Designing a helical minibinder against Peptidase P60

The site on Peptidase P60 from Alphaproteobacteria posed a mixed chemical problem: tryptophan, tyrosine and histidine rings lay among positively charged arginines. A binder had to cover the rings while accommodating groups that are costly to take out of water. No binding was measured here, and every structure and outcome was a computed prediction.

Target sequence: MMSMQMEVVTEAKSWLGTPYRHQASLKHVGCDCLGLLRGVWREVKGDEPELAPPYAPRWSDATKNDLLLEMAERNFCRKSQGAEIEVGDILLFKYRQNLPTRHVAIAISSDEFIHAYAGRGVVVNSFSAWWQRHMAGHFSWHYAAKS

Starting binder, 77 residues: NDEEEFAEFGYAMFKQEVAYNWDYMLQFADDPEVRRKMEEFAEFMKKENPTLKEIDRMFDRLVDLLDYVAELERARQ

Predicted starting complex, target first:
């Protein structure tokens, strides 16, 4: 019997090779990083989290309101810093500490994750030290529907 | 290798961050420093394979400019 974590990973992998398209979420046609997560959510949960814009109109607002991280906190269970990466986990990244969180990925094993970014589309990367140093949030799915 | 792969991602993230903030910075491009830095970013983004060090430096400059623009905005209110 396939666990929800394995359902997440199986679905995420089915997106491999989808071209990058800003704000899109269409398997094999186009998606961005959030679009990959939205697609997986639709298939596994039957609805999707509220779409959070990846940016605010003003820089001062963007530094006060980390919209992607806040969306993740509303929709997933936050794991402790240093917790083991488990299959299906949601990983958030920021390139710099003084920037808003702009990137999301799905763990497909303890040391690999799937994500989408411009120039590559949906690909798998190893969870190298570079990625570990830039992780801004670590979440698991929760089985309960939104309350 | 891992560093080169991360640099590719970092460059994509830099271009995305500039794009998200371009119209905001442009509102203040009458300031010569704002204009000069926006031109610097546009020129940098023509580069094909910047190093991670180059990307990090340009991110520092972007954040500094955005903080400066926020100060200009407050001063003009």
């Amino acid at each position: 019997m396939m666990s929800m974590q394995m359902e997440v990973v199986t679905e995420a992998k089915s997106w491999l090779g989808t071209p990058y398209r800003h704000q899109a979420s269409l398997k094999h046609v186009g998606c961005d990083c959030l679009g990959l997560l939205r697609g997986v959510w639709r298939e596994v949960k039957g609805d999707e989290p509220e779409l959070a814009p990846p940016y605010a109109p003003r820089w001062s607002d963007a530094t006060k309101n980390d919209l992607l991280l806040e969306m993740a906190e509303r929709n997933f269970c936050r794991k402790s810093q240093g917790a083991e990466i488990e299959v299906g986990d949601i990983l958030l990244f920021k390139y710099r500490q003084n920037l808003p969180t702009r990137h999301v990925a799905i763990a497909i094993s303890s040391d690999e994750f799937i994500h989408a970014y411009a120039g590559r589309g949906v690909v798998v990367n190893s969870f190298s030290a570079w990625w570990q140093r830039h992780m801004a949030g670590h979440f698991s799915w929760h089985y309960a529907a939104k309350s | 290798n891992d560093e080169e792969e991360f640099a590719e991602f970092g460059y994509a993230m830099f271009k995305q961050e500039v794009a998200y903030n371009w119209d905001y910075m442009l509102q203040f491009a009458d300031d010569p420093e704002v204009r000069r830095k926006m031109e610097e970013f546009a020129e940098f983004m023509k580069k094909e394979n910047p190093t991670l060090k180059e990307i990090d430096r340009m991110f520092d400059r972007l954040v500094d400019l955005l903080d400066y623009v926020a100060e200009l905005e407050r001063a003009r209110q």

The binder faced the target with helices 1 and 3. Each trial was made on the best design so far, called the reference, and compared with it.

Trial 1. Asp2Gly, Tyr20Leu and Asn21Met, all in helix 1, together gave a better predicted binder. Residue 2 left the target's Ser128 and only grazed Trp130. Leu20 kept the tyrosine's contacts with target Tyr55 and Arg102 but not His22, while Met21 settled against Thr63, where the asparagine had merely brushed Trp59. Binder Met13 also gained contact with His103. No single edit could be credited, and all three entered the reference.

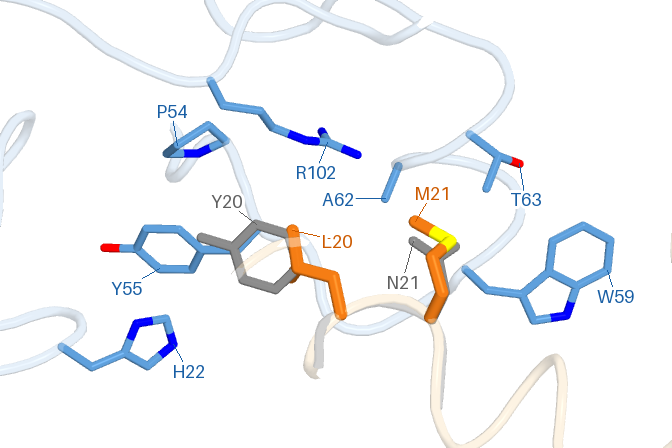
Tyr20Leu and Asn21Met near target His22, Tyr55, Trp59, Thr63 and Arg102, with old side chains gray, new ones orange and target residues blue. The close-ups each come from a single predicted structure, whose polar contacts are dashed; the discussion ignores those that don't recur across predictions.

Trial 2. With Phe9Arg in helix 1, the modelled interface deteriorated sharply. The phenylalanine had rested against the target's His103, Tyr117 and Trp131. Arginine hydrogen-bonded to Tyr117 and touched Trp130 and Trp131, but lost His103 and brought its positive charge close to Arg120. Repulsion and the burial of a charge among rings probably outweighed the new bond.

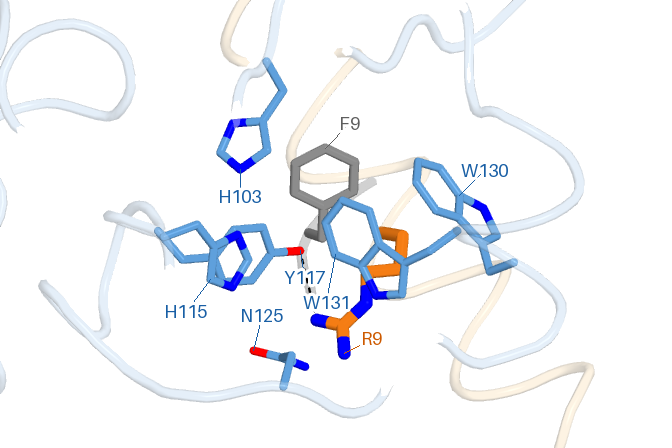
Phe9Arg among target His103, Tyr117, Trp130 and Trp131.

Trial 3. Leu20Gln made a poorer predicted binder. Leucine had lain against target Tyr55 and Arg102, whereas glutamine stayed with Tyr55, adding a hydrogen bond involving the backbone, and let go of Arg102. Nonpolar cover on the arginine may have been worth more than that bond.

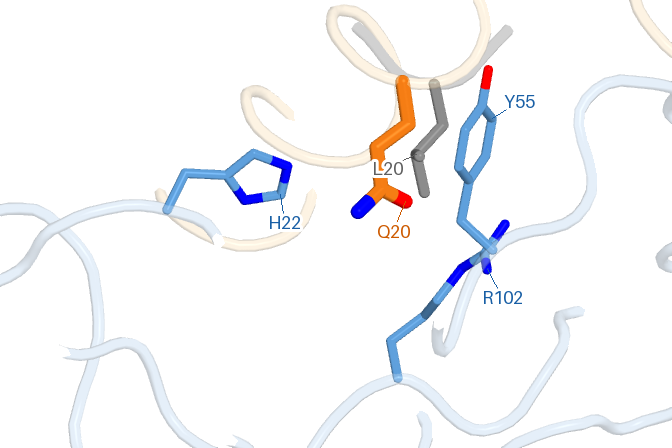
Leu20Gln beside target His22, Tyr55 and Arg102.

Trial 4. Combining Phe9Met, Gln16Glu and Leu20Asn in helix 1 caused the modelled interface to deteriorate. Met9 retained target Tyr117 and Trp131 but lost His103. Gln16 had hardly touched the target, and its replacement put a negative charge near the target's Asp32. Asn20 kept both of the leucine's partners and added a hydrogen bond to His22. The lost ring and the like charges were plausible costs, though they could not be separated.

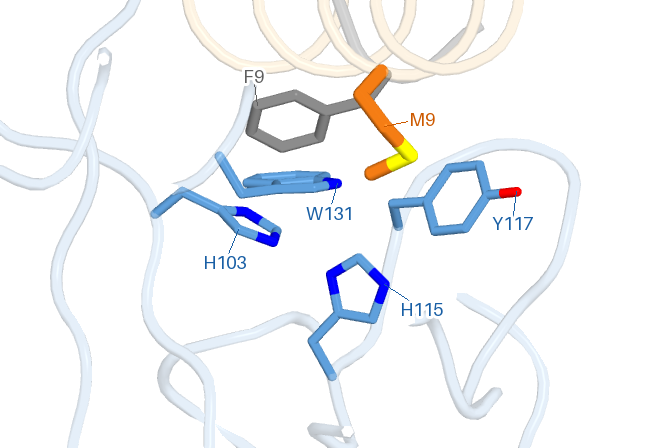
Phe9Met with target His103, His115, Tyr117 and Trp131.

Trial 5. Ala12Leu, also in helix 1, yielded a poorer predicted binder. Alanine had just skimmed target Tyr117 and Ala118, and leucine pressed properly against Tyr117. However, binder Glu3, Phe6 and Phe59 lost contact with Trp130, Trp131 and Arg96, respectively. The extra bulk may have disturbed how the helices sat.

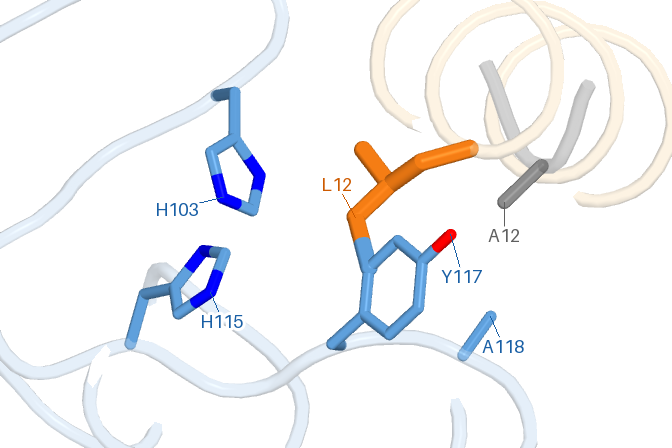
Ala12Leu next to target Tyr117 and Ala118.

Trial 6. The modelled interface deteriorated with Asp56Glu in helix 3. Aspartate had made a hydrogen bond to target Tyr95, plus a salt bridge and a backbone hydrogen bond with Arg96. Glutamate scarcely reached either residue. Since the charge was unchanged, the additional methylene probably put the carboxylate out of position.

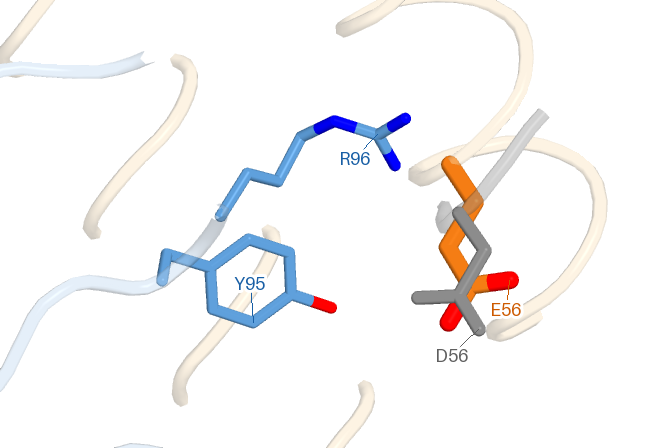
Asp56Glu at target Tyr95 and Arg96.

Trial 7. Ala70Glu, further along helix 3, produced a better predicted binder. Alanine had no consistent partner, but glutamate reached far enough to lie against target Lys64. Their opposite charges may have helped, although no salt bridge was seen. Glu70 was carried into the reference.

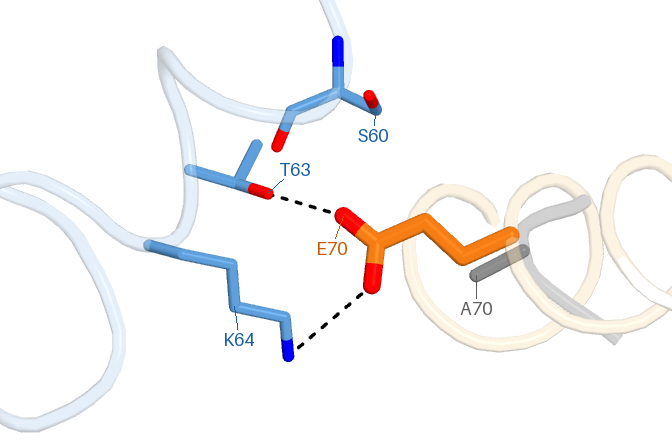
Ala70Glu near target Ser60, Thr63 and Lys64.

Trial 8. Leu66Asp in helix 3 left a much poorer predicted binder. Leucine had made only glancing contact with target Leu99, while aspartate lay against Trp59. Elsewhere, binder Asp56 lost its salt bridge to Arg96, Val63 lost Asn98 and Glu17 lost Leu99. A charge in these nonpolar surroundings may have unsettled the neighboring contacts, and leucine may also have supported the binder's own helix better.

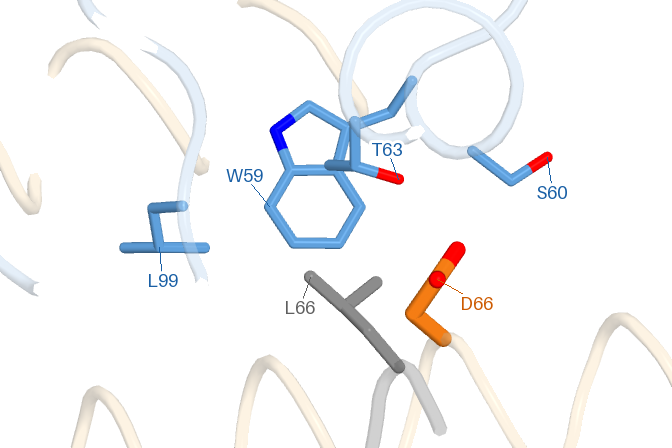
Leu66Asp with target Trp59 and Leu99.

Trial 9. After Met13Gln in helix 1, the modelled interface deteriorated. Methionine had fitted against target Arg102 and His103, and glutamine hardly engaged either. The two side chains are similar in length, which suggested that methionine's nonpolar character was what suited this spot.

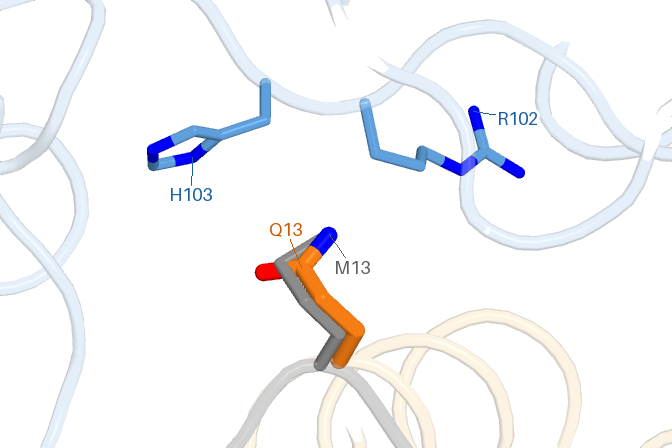
Met13Gln beside target Arg102 and His103.

Trial 10. Asp56Glu, now made on the reference containing Glu70, again gave a poorer predicted binder. This time glutamate lay against target Tyr95 and Arg96 and kept the backbone hydrogen bond. It still lacked the aspartate's salt bridge and its hydrogen bond to Tyr95, further evidence that the shorter acid had the better geometry.

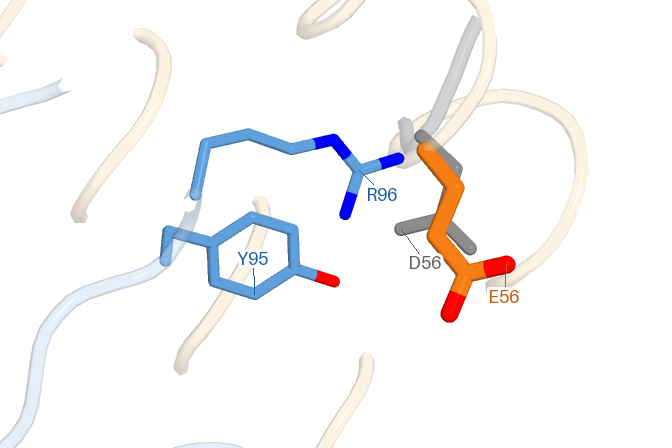
Asp56Glu alongside target Tyr95 and Arg96.

Trial 11. Under Asp56Val, Asp60Glu and Val63Leu, all in helix 3, the modelled interface deteriorated greatly. Val56 gave up all of the aspartate's polar bonds and only brushed target Arg96. Glu60 preserved its position's salt bridge to Arg96, and Leu63 kept Leu99 but lost Asn98. Given the earlier results at position 56, removing that aspartate was a likely contributor, though the other edits may have shared the cost.

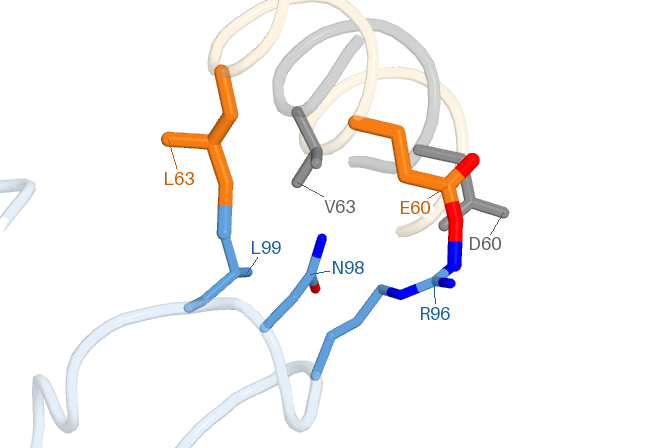
Val63Leu and Asp60Glu near target Arg96, Asn98 and Leu99.

Trial 12. Val63Tyr alone resulted in a far poorer predicted binder. Valine had touched both Asn98 and Leu99 in a target loop, and tyrosine, like leucine before it, held only Leu99. In helix 1, Met13 lost Arg102 and Glu17 lost Leu99, while new contacts formed with Tyr117 and Tyr95. The ring was probably too large to fit without rearranging the interface.

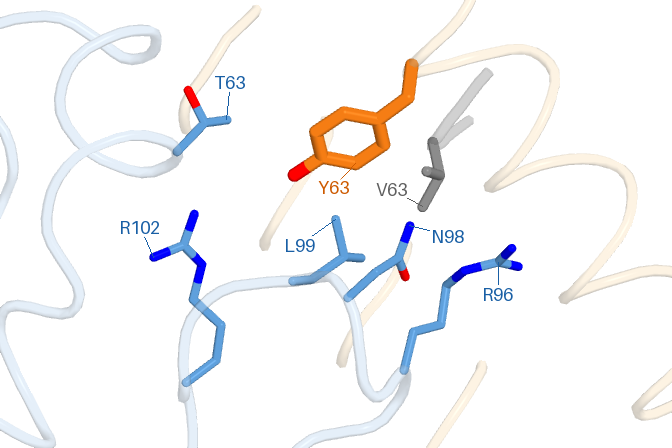
Val63Tyr with target Arg96, Asn98, Leu99 and Arg102.

Trial 13. Gly2Trp, Glu8Val and Gln27Phe in helix 1 added up to a poorer predicted binder. Neither new ring found much to cover: Trp2 had no lasting contact, and Phe27 only grazed target Trp59. Val8 still touched Arg120 but could not form the glutamate's salt bridge. That loss was a plausible cause, although binder Phe6 also parted from Tyr95 and His134.

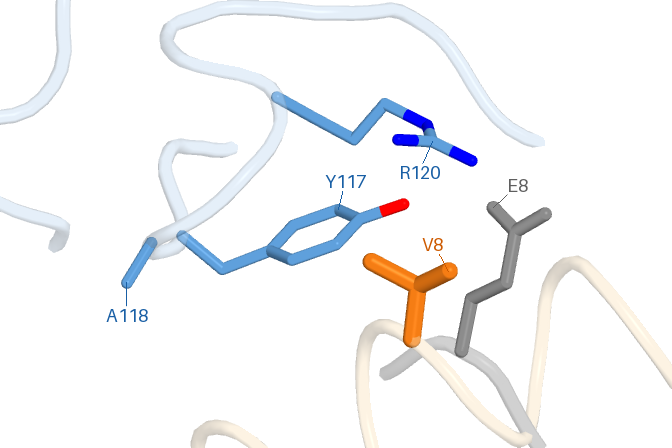
Glu8Val near target Tyr117, Ala118 and Arg120.

Trial 14. The modelled interface deteriorated markedly with Gly2Asp, Asp56Leu and Phe59Ile. Asp2 made no stable contact. Leu56 kept the backbone hydrogen bond with target Arg96 but lost the salt bridge and the bond to Tyr95. In helix 3, Ile59 touched Tyr95, Arg96 and Leu99, as phenylalanine had, yet the binder as a whole shifted on the target. The result fitted a need for Asp56 without isolating it.

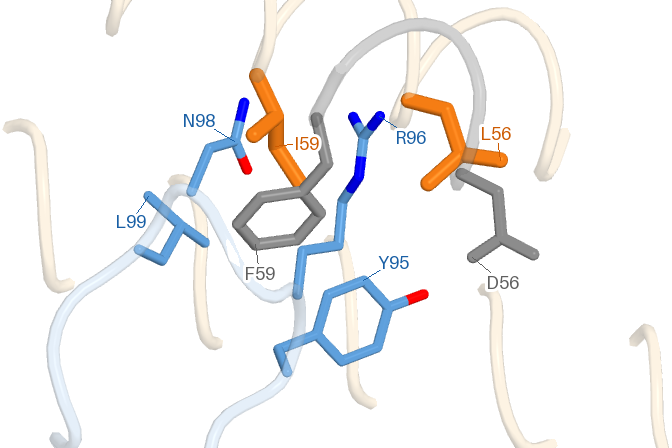
Phe59Ile and Asp56Leu at target Tyr95, Arg96 and Leu99.

Trial 15. Gly2Asp, Leu20Tyr and Glu70Ala, which restored three starting residues, made a much poorer predicted binder. Asp2 skimmed target Ser128 and Trp130, and Ala70 lost Lys64. Tyr20 touched His22, Tyr55 and Arg102, where leucine in this reference touched only Arg102, while binder Met13 exchanged Arg102 for Tyr95. Undoing Glu70 probably contributed, but the contacts did not fully explain so large a decline.

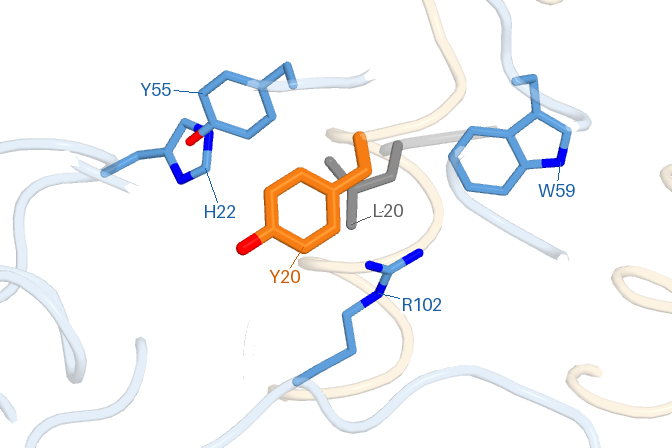
Leu20Tyr among target His22, Tyr55, Trp59 and Arg102.

Trial 16. With Phe6Tyr in helix 1, the modelled interface improved. Phenylalanine had touched target Tyr95, Trp130, Trp131 and His134. Tyrosine kept only Trp130 but formed a hydrogen bond to Ser128. Nearby, binder Glu5 gained a hydrogen bond to Trp131 and contact with Asn125, and Phe9 reached His115. The added hydroxyl seemed to have seated this end of the helix more favorably, and Tyr6 joined the reference.

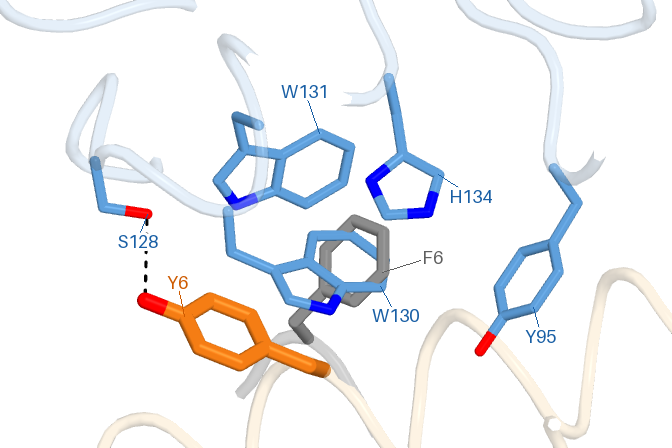
Phe6Tyr with target Tyr95, Ser128, Trp130, Trp131 and His134.

Trial 17. Glu17Ala in helix 1 gave a far poorer predicted binder. Glutamate had lain against target Leu99 and Arg102 and formed a salt bridge with the arginine. Alanine made no sustained contact, so the decline probably reflected the loss of both charge pairing and surface cover.

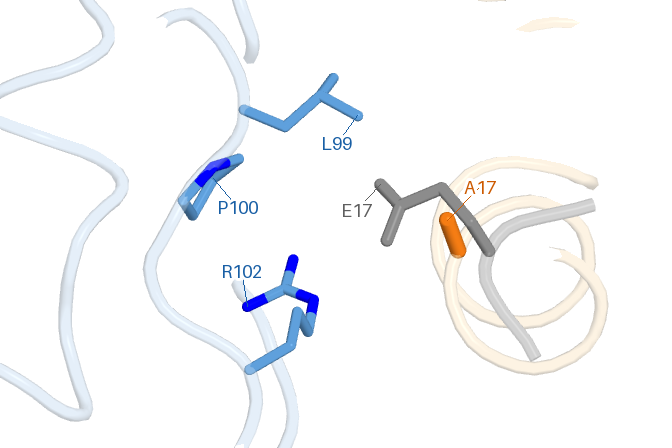
Glu17Ala near target Leu99, Pro100 and Arg102.

The best design overall was the reference from trial 16, carrying Asp2Gly, Phe6Tyr, Tyr20Leu, Asn21Met and Ala70Glu. It was a far better predicted binder than the start, and its interface was modelled with confidence.

Final binder: NGEEEYAEFGYAMFKQEVALMWDYMLQFADDPEVRRKMEEFAEFMKKENPTLKEIDRMFDRLVDLLDYVEELERARQ

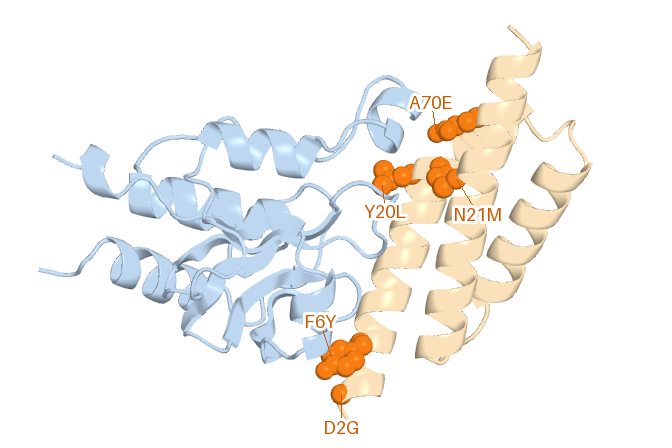
The whole final complex, with the target pale blue, the binder pale orange and side chains that differ from the start as orange spheres.

The predictions favored a binder that met the target's arginines with acids: Glu17 at Arg102, Asp56 and Asp60 at Arg96, and Glu8 at Arg120. The evidence was clearest for Glu17 and Asp56, where even glutamate was a poorer substitute, since positions 8 and 60 were changed only alongside others. Glu70 was also favored, although its contact with Lys64 was not evident in the final model.

Between the charges, the models favored closely fitted aromatic and nonpolar side chains: Phe9 among the target's His103, His115, Tyr117, Trp130 and Trp131, Met13 on Arg102 and His103, Leu20 on Arg102, and a compact Val63 at Asn98 and Leu99. Phe59 covered target Tyr95 and Leu99 but was never tested alone. Position 6 did better with a ring that could also hydrogen-bond to Ser128. The changes to avoid, according to these predictions, were arginine at 9, aspartate at 66, glutamine at 13 or 20, extra bulk at 12 or 63, and any loss of Glu17 or Asp56.